Tuning a nanobody against a bacterial Knr4/Smi1-like domain-containing protein

Target sequence: MNKESLTEKLLNLVEGRETPESWRSWWDEHETELEALLNRGEFLKLKPCRHGFQWVPVFGSQKGAIAILEKSGTAFEASNLYQERYLAELDAFCKEQERVQREKQAKFKADNPEMFRRYPKFSKALAKVLDTSDEIKPAATEEQIGNQESVLDFTLPSQVREFFLLTAGINVSTGVILTLSGMFDLTIHGERYCVLGEFWKEADGDQLLLRPGEDTIWYYAHEQDKVKRLCNDMTELLEKKLARYLNEQ

Starting nanobody: QWQLVESGGGLVQAGGSLRLSCTASGFFRFFRGMAWYRQTAGNEREWVAFISRGGRKKYAKSVKGRFTISRDNAKNTVYLQMNSLKPEDTAVYYCATVFRRTRYGLEPLYWGQGTPVTVSS

Predicted complex (target, then binder):
Amino acid sequence: MNKESLTEKLLNLVEGRETPESWRSWWDEHETELEALLNRGEFLKLKPCRHGFQWVPVFGSQKGAIAILEKSGTAFEASNLYQERYLAELDAFCKEQERVQREKQAKFKADNPEMFRRYPKFSKALAKVLDTSDEIKPAATEEQIGNQESVLDFTLPSQVREFFLLTAGINVSTGVILTLSGMFDLTIHGERYCVLGEFWKEADGDQLLLRPGEDTIWYYAHEQDKVKRLCNDMTELLEKKLARYLNEQ
Amino acid sequence: QWQLVESGGGLVQAGGSLRLSCTASGFFRFFRGMAWYRQTAGNEREWVAFISRGGRKKYAKSVKGRFTISRDNAKNTVYLQMNSLKPEDTAVYYCATVFRRTRYGLEPLYWGQGTPVTVSS
């Protein structure tokens, strides 16, 4: 590939004559050669990204191609096609996600009256932040809880058991994860804990811990490698600590 | 129509300060928050700072203690106050909407056009 054929291809891209598929196919065929021909900044800006939206990679590559053509003094008339298609795709995606989010929030309220009665502050805070990527599982059975206690060799505090009898778990992408199946054993500084879940109070991935025979909820600040007492029991965790955290999200 | 408009970039001497702004329109409440990224010539974009819808803040290690992210909800504007600037902070700064946040990082959905920042020695 020479400079003239590269310039012609970049003009086709910039002026809207490439499809997302034709551009990706051409890039994949010529990637090694382009890496040698372009400086690293040009190469990275031109490289089509991996993305779930059809028009994002070609729109991004178009901007990179414009920069190259401008530097070489090549005249072009940039097409708005890629931007228009991308923004239409983005708008449709966001409208659908908002619709699904509202349905999920309404369904959570409709399906979980006992959780709202038992943990009103937590449930109200959760309902406000619940989005399309978050998960709330149906109630666990006594058998499921017993099986997990056997696997862990750990008896759950009664309030933790009561929570799982309302839901087998929640996974909120902003940093609250409480799932029965996700519990595991962990030794920290020679002491045995059962990991109840995650609570990103101080840092992403920080954990909630239980000790055998205790109702107390402990907090592992993993960046400090430090176990701290967090609160007295599951009810305080939900109604005070997590509710406050979720309202800040 | 979706828009993210960055402003406040420019030339500044090492040790100086700049305040970047990002004004957003669109389905803002739907997302997890807003983030700042930066890109130097020849490199991929790197995350700089994040602010959640509720105001929780996070920073990259390289800028913690020097940069502050903040938000004015009435103006749909996110700010990046950059203090004690160093030549290595020279980059094009982008704001982005964040669709999802995981333990492994942020998933941006929509980007602004960027505002260049040059820090001279």
């Amino acid at each position: 590939m020479n400079k003239e054929s590269l310039t012609e291809k970049l003009l086709n891209l910039v002026e809207g004559r490439e499809t997302p598929e034709s551009w990706r196919s051409w890039w994949d065929e010529h990637e090694t050669e382009l890496e040698a021909l372009l400086n690293r900044g040009e190469f990275l800006k031109l490289k089509p990204c991996r993305h779930g939206f059809q028009w994002v990679p070609v729109f991004g590559s178009q901007k990179g191609a414009i920069a190259i053509l401008e530097k070489s003094g090549t005249a072009f008339e940039a097409s708005n096609l890629y931007q228009e298609r991308y923004l239409a795709e983005l708008d449709a995606f966001c409208k659908e996600q908002e619709r699904v989010q509202r349905e999920k929030q309404a369904k959570f309220k409709a399906d979980n009256p006992e959780m709202f009665r038992r943990y009103p502050k937590f449930s109200k805070a959760l309902a406000k932040v619940l989005d399309t990527s978050d998960e709330i599982k149906p109630a666990a059975t006594e058998e499921q809880i017993g099986n997990q206690e056997s696997v862990l060799d750990f008896t759950l505090p009664s309030q933790v058991r009561e929570f799982f009898l309302l839901t087998a778990g929640i996974n909120v992408s902003t940093g609250v994860i409480l799932t029965l199946s996700g519990m595991f054993d962990l030794t920290i500084h020679g002491e045995r804990y059962c990991v109840l879940g995650e609570f990103w109070k101080e840092a992403d991935g920080d954990q909630l811990l239980l000790r055998p025979g205790e109702d107390t909820i402990w907090y592992y600040a993993h960046e400090q490698d430090k176990v701290k007492r967090l609160c007295n029991d599951m009810t305080e965790l939900l109604e005070k600590k997590l509710a406050r955290y979720l309202n800040e999200q | 129509q979706w828009q993210l408009v960055e402003s406040g970039g420019g030339l500044v001497q090492a040790g100086g300060s700049l305040r970047l702004s990002c004004t957003a329109s669109g389905f803002f409440r739907f997302f997890r928050g807003m983030a700042w990224y930066r890109q130097t010539a020849g490199n991929e974009r790197e995350w700089v700072a994040f602010i959640s819808r509720g105001g929780r803040k996070k920073y990259a290690k390289s800028v913690k203690g020097r940069f502050t992210i903040s938000r004015d909800n009435a103006k749909n504007t996110v700010y990046l106050q950059m203090n004690s600037l160093k030549p290595e902070d020279t980059a094009v700064y982008y704001c982005a909407t964040v669709f999802r946040r995981t333990r492994y990082g942020l998933e941006p959905l929509y980007w602004g056009q960027g505002t260049p920042v040059t820090v001279s020695s």

The site has two parts. A target helix running through Y86, L90, F93, C94 and E98 faces the nanobody's CDR1 and part of CDR3. Acidic target residues, including D131, D204 and E248, face basic side chains on the binding loops.

Every structure and outcome here comes from prediction, with nothing measured. Numbering is sequential along each chain, and residues are the nanobody's unless marked as the target's. The starting design is the first current lead.

1. Q: What does R32S+R101K do?

A: It comes out far behind in the prediction. R32 forms salt bridges with target D131 and D134, and R101 with target D204. Serine drops the charge, while lysine keeps it in a different shape. The variant has no reliable placement, and neither mutation can be singled out.

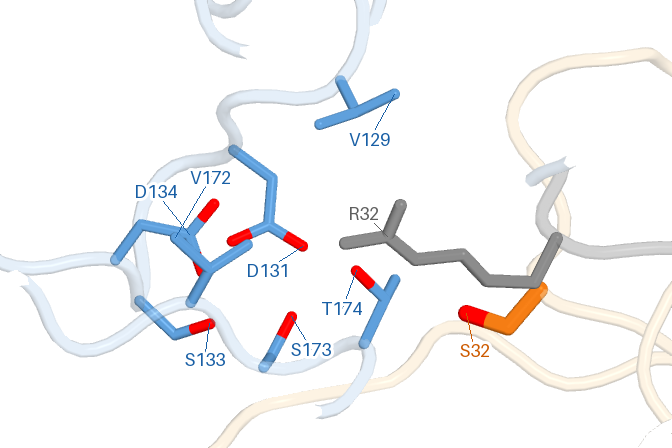
R32S near target V129, D131 and D134, with the old side chain gray, the new one orange and the target blue. Here and below, any dashes link polar atoms that lie close in one sampled model; the text follows the consensus of the predictions, so the two can differ.

2. Q: How does F30I+F99W fare?

A: It comes out ahead and becomes the current lead. I30 keeps target Q97 and E98 but trades target Q101 for C94, while W99 lays a larger ring against target F93 and Q97. F28 and R29 also join the interface, so a closer fit along the helix may explain the gain.

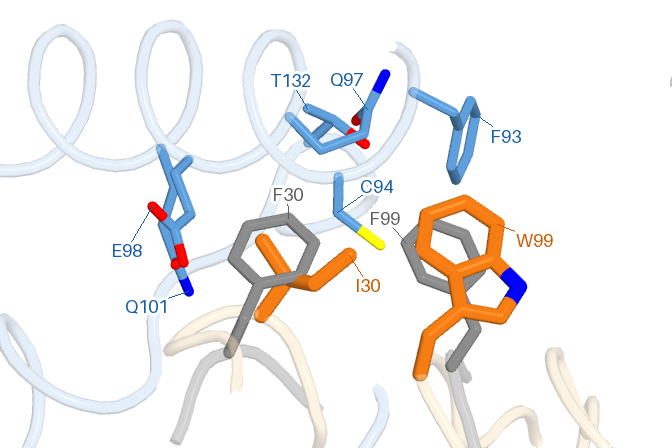
F30I+F99W beside target F93, C94, Q97 and E98.

3. Q: What about F28S+R29S+I30F?

A: The prediction puts it behind the current lead. S28 hydrogen-bonds to target E98 but gives up the ring's packing, S29 loses hold of that glutamate, and F30 moves from target C94 back to Q101. Thinner coverage of the helix is a plausible cause.

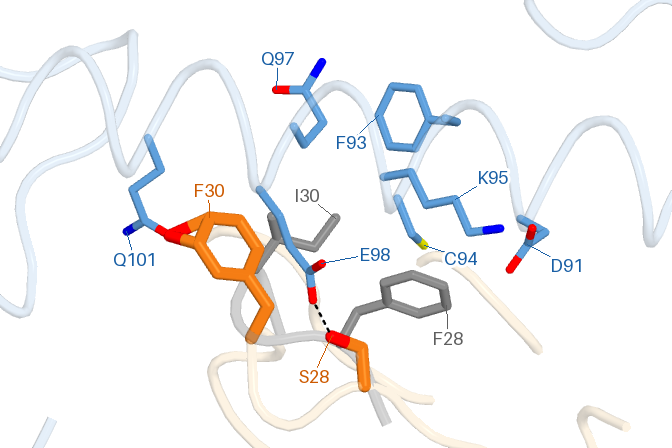
F28S+I30F beside target C94, E98 and Q101.

4. Q: Where does R103N+L109Q land?

A: Far behind, with no dependable pose. In the current lead, R103 rests on target W200 and L109 sits among target F53, L90 and F93. Polar glutamine probably suits that oily patch poorly, though losing the arginine may also matter.

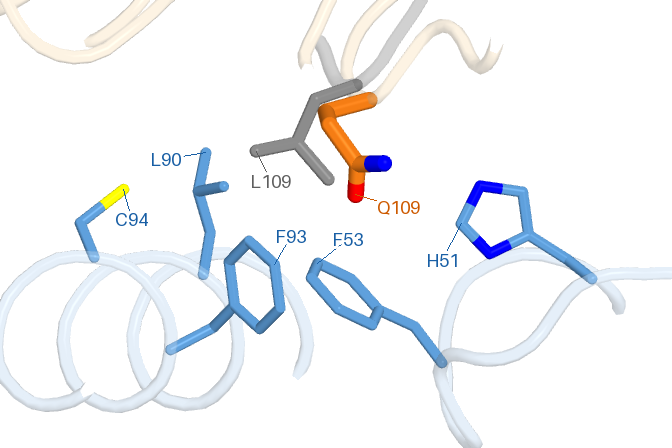
L109Q among target F53, L90 and F93.

5. Q: What happens with G54N+R56Y+Y110N?

A: It comes out behind. N54 gains a hydrogen bond to the backbone of target N247, but Y56 cannot keep arginine's salt bridge to target E248. N110 holds target L90 while losing Y86 and L87. The lost charge and packing seem to outweigh the new bond.

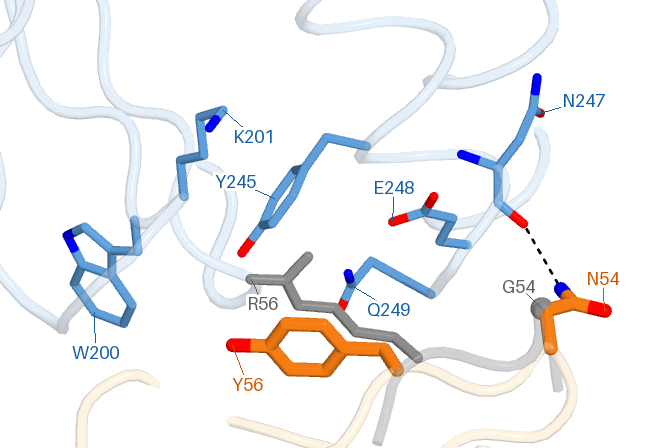
G54N+R56Y near target Y245, N247 and E248.

6. Q: How does R29L+S52Y compare?

A: It falls far behind in the prediction and cannot be placed with confidence. R29 lies against target E98, and little S52 hydrogen-bonds to the backbone of target E248. Tyrosine may be too bulky for that bond, but no new contacts can confirm it.

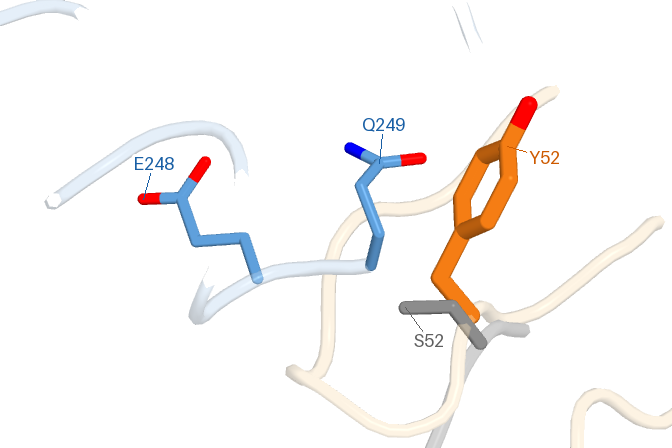
S52Y, laid onto the earlier design's pose, near target E248 and Q249.

7. Q: What comes of R32S+R101W?

A: This pair comes out far behind. S32 loses the salt bridge to target D131. W101 packs against target W200 and hydrogen-bonds to target D204, but offers no countercharge. The nanobody shifts and R100 takes over target D131, apparently without making up for the missing arginines.

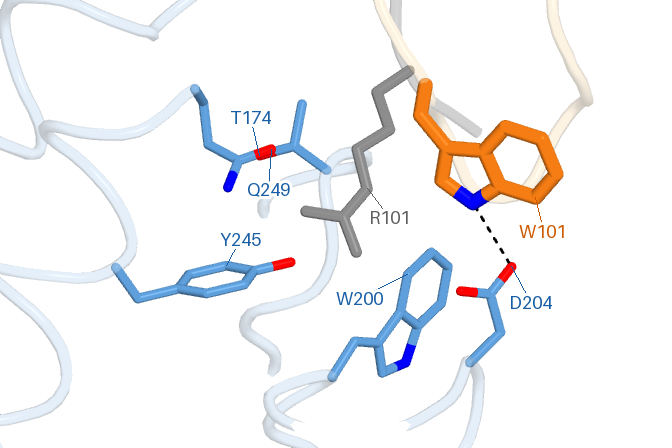
R101W near target T174, W200 and D204.

8. Q: And S52K+W99F+R101W?

A: The prediction leaves it far behind, without a trustworthy pose. It puts a long side chain beside target E248, shrinks the ring on target F93 and removes a charge facing target D204. Their separate effects are unknown.

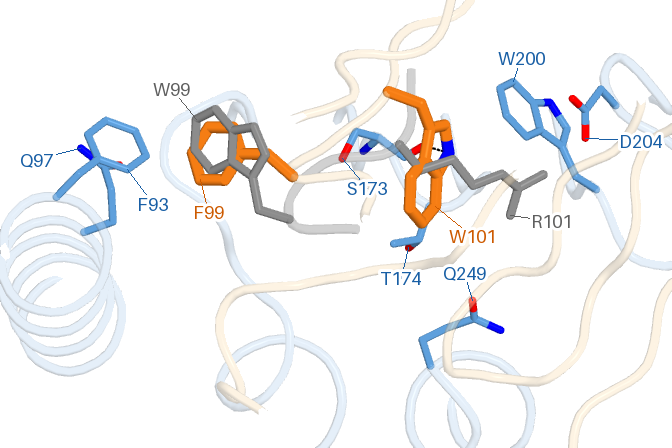
W99F+R101W with target F93, Q97, W200 and D204.

9. Q: What does G54Y+R101Q+Y110M do?

A: It ends up far behind, in a shifted pose. Y54 adds packing against target E248 and Q249, but M110 loses target L87. Q101 hydrogen-bonds to target S173 and lacks the salt bridge to target D204, hinting that polarity alone cannot replace arginine here.

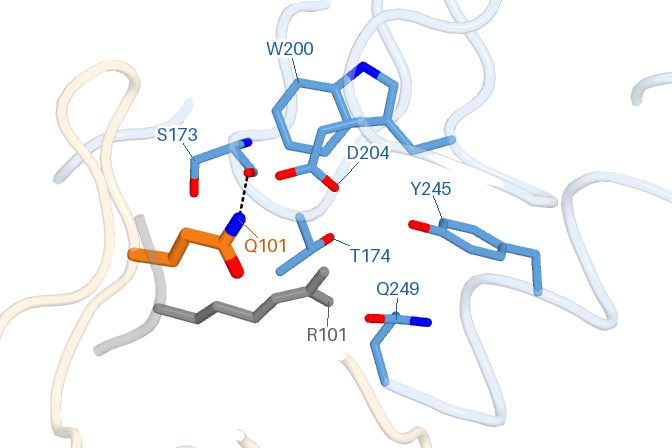
R101Q near target S173, T174 and D204.

10. Q: How does I30Y+L109D fare?

A: It comes out far behind, and its position on the target is uncertain. Tyrosine adds bulk where I30 meets the helix. Aspartate brings a charge to leucine's place among target F53, L90 and F93, where shedding its water would likely be costly.

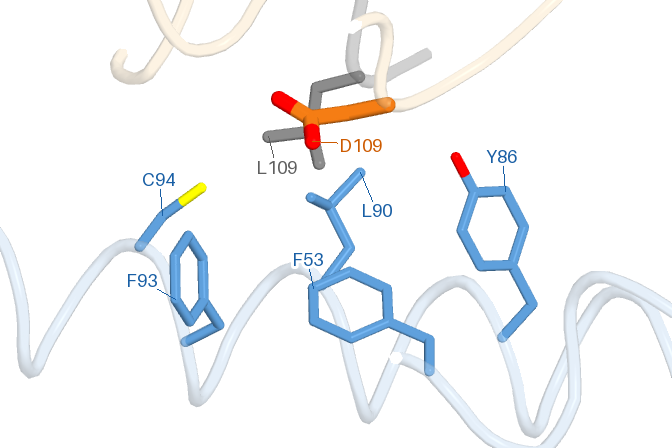
L109D among target F53, L90 and F93.

11. Q: What about F28S+S52T+K58R?

A: It comes out ahead in the prediction, and all three mutations enter the current lead. S28 still touches target C94 and adds a hydrogen bond to target E98. T52 preserves serine's contacts. R58 keeps the salt bridge to target D204 and also reaches the backbone of target W200, while G54 regains a backbone bond to target E248. The added hydrogen bonding may be what helps.

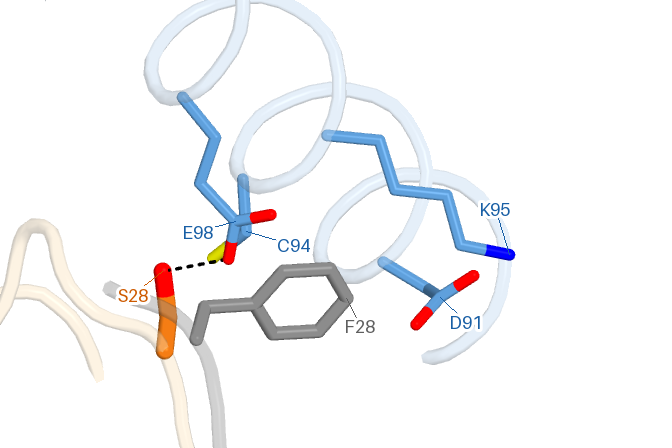
F28S beside target C94, K95 and E98.

12. Q: Where does T52N+G54Y+R58I land?

A: Behind the current lead. N52 keeps its bond to the backbone of target E248, but Y54 trades glycine's backbone bond for packing. I58 only grazes target D204, and a short hydrocarbon seems a poor substitute for arginine beside that acid.

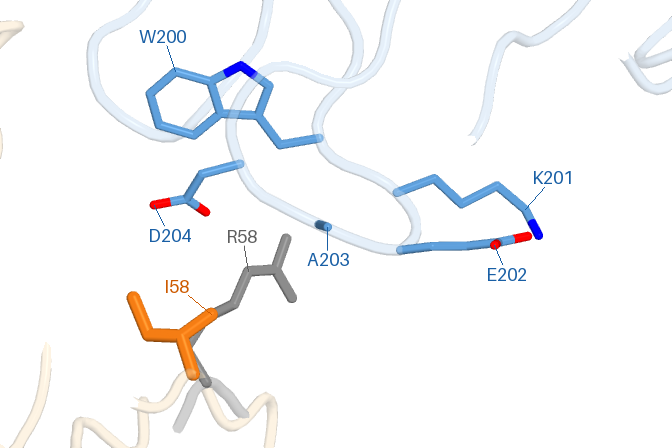
R58I near target W200, A203 and D204.

13. Q: What happens with R29S+G105Y+L106F?

A: The prediction puts it ahead, making it the current lead. R29 sits near target R102, a like charge, whereas neutral S29 hydrogen-bonds to target Q101. Y105 and F106 hardly meet the target, yet neighboring R103 and Y104 gain contacts with target D204. Less repulsion, a reshaped CDR3 or both could be responsible.

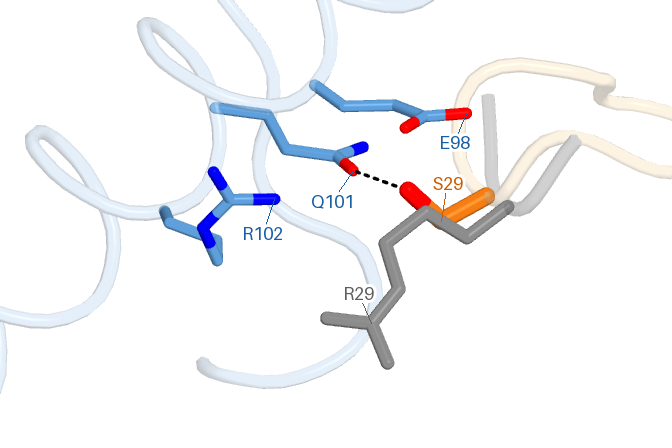
R29S beside target E98, Q101 and R102.

14. Q: How does S28D+T52D+R101S compare?

A: It comes out far behind, with no convincing pose. The aspartates replace hydrogen-bond partners of target E98 and E248, and S101 removes a charge paired with target D204. Repulsion from this acidic surface is a reasonable guess.

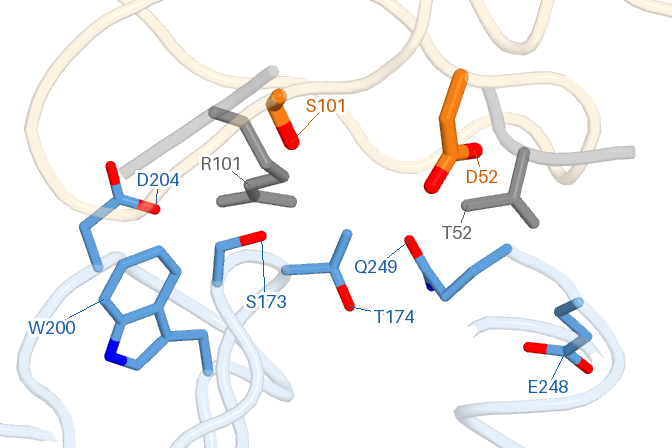
T52D+R101S near target W200, D204 and E248.

15. Q: What comes of R103Y+L109Y?

A: The pair falls far behind in the prediction. Y103 loses the salt bridge to target E198 and the packing against target W200. Y109 keeps target F53 and F93 but loses L90, and the nanobody shifts. A larger ring may fit this patch less well than leucine.

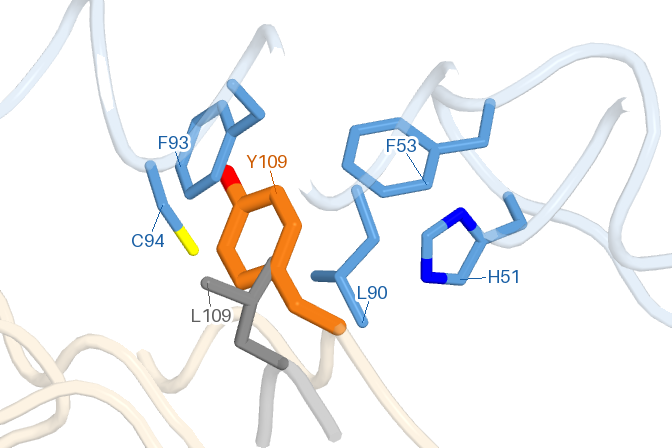
L109Y among target F53, L90 and F93.

16. Q: What does T52Y+G54T do?

A: It comes out behind. Y52 reaches target T174 and Q249 but drops the bond to the backbone of target E248. T54 replaces glycine's backbone bond with side-chain bonds. The contacts alone do not clearly explain the setback.

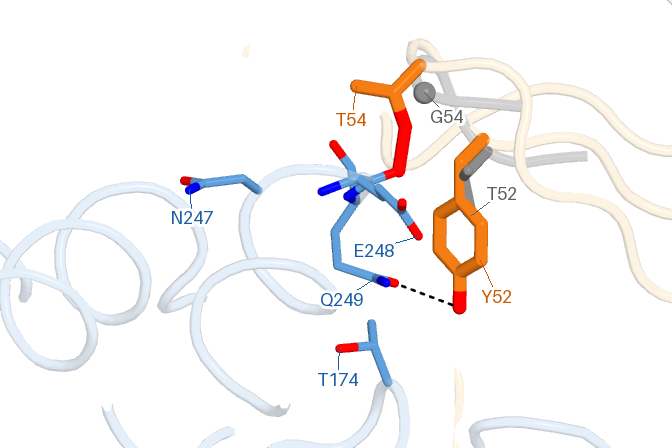
T52Y+G54T near target T174, E248 and Q249.

The best design is the one from trial 13, which carries F28S+R29S+F30I+S52T+K58R+F99W+G105Y+L106F. It comes out far ahead of the start in the prediction, with a confidently modelled interface.

Final sequence: QWQLVESGGGLVQAGGSLRLSCTASGFSSIFRGMAWYRQTAGNEREWVAFITRGGRKRYAKSVKGRFTISRDNAKNTVYLQMNSLKPEDTAVYYCATVWRRTRYYFEPLYWGQGTPVTVSS

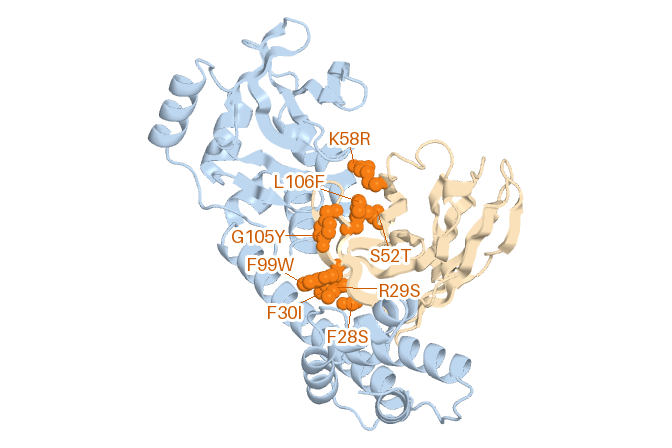
The final complex, with the target pale blue, the nanobody pale orange and side chains that differ from the start as orange spheres.

So what does this target want? Mutations always come in groups here, so each position's role is an inference. Along the target helix, the predictions favor hydrophobic packing from W2, I30, F31, W99, L109 and Y110. Serines at 28 and 29 add hydrogen bonds, coming out ahead alongside I30 but behind alongside F30.

Across the acidic surface, the predictions favor arginines: R32 for target D131 and D134, R56 for target E248, R58 and R101 for target D204, and R103 for target E198. Beside the backbone of target E248, they favor small residues, with serine or threonine at 52 and glycine at 54.

The changes to avoid are removing those arginines, adding acids near the target's own, and putting bulk at 52 or 54. Above all, the predictions favor keeping R101 and L109, since every variant that replaces either comes out far behind.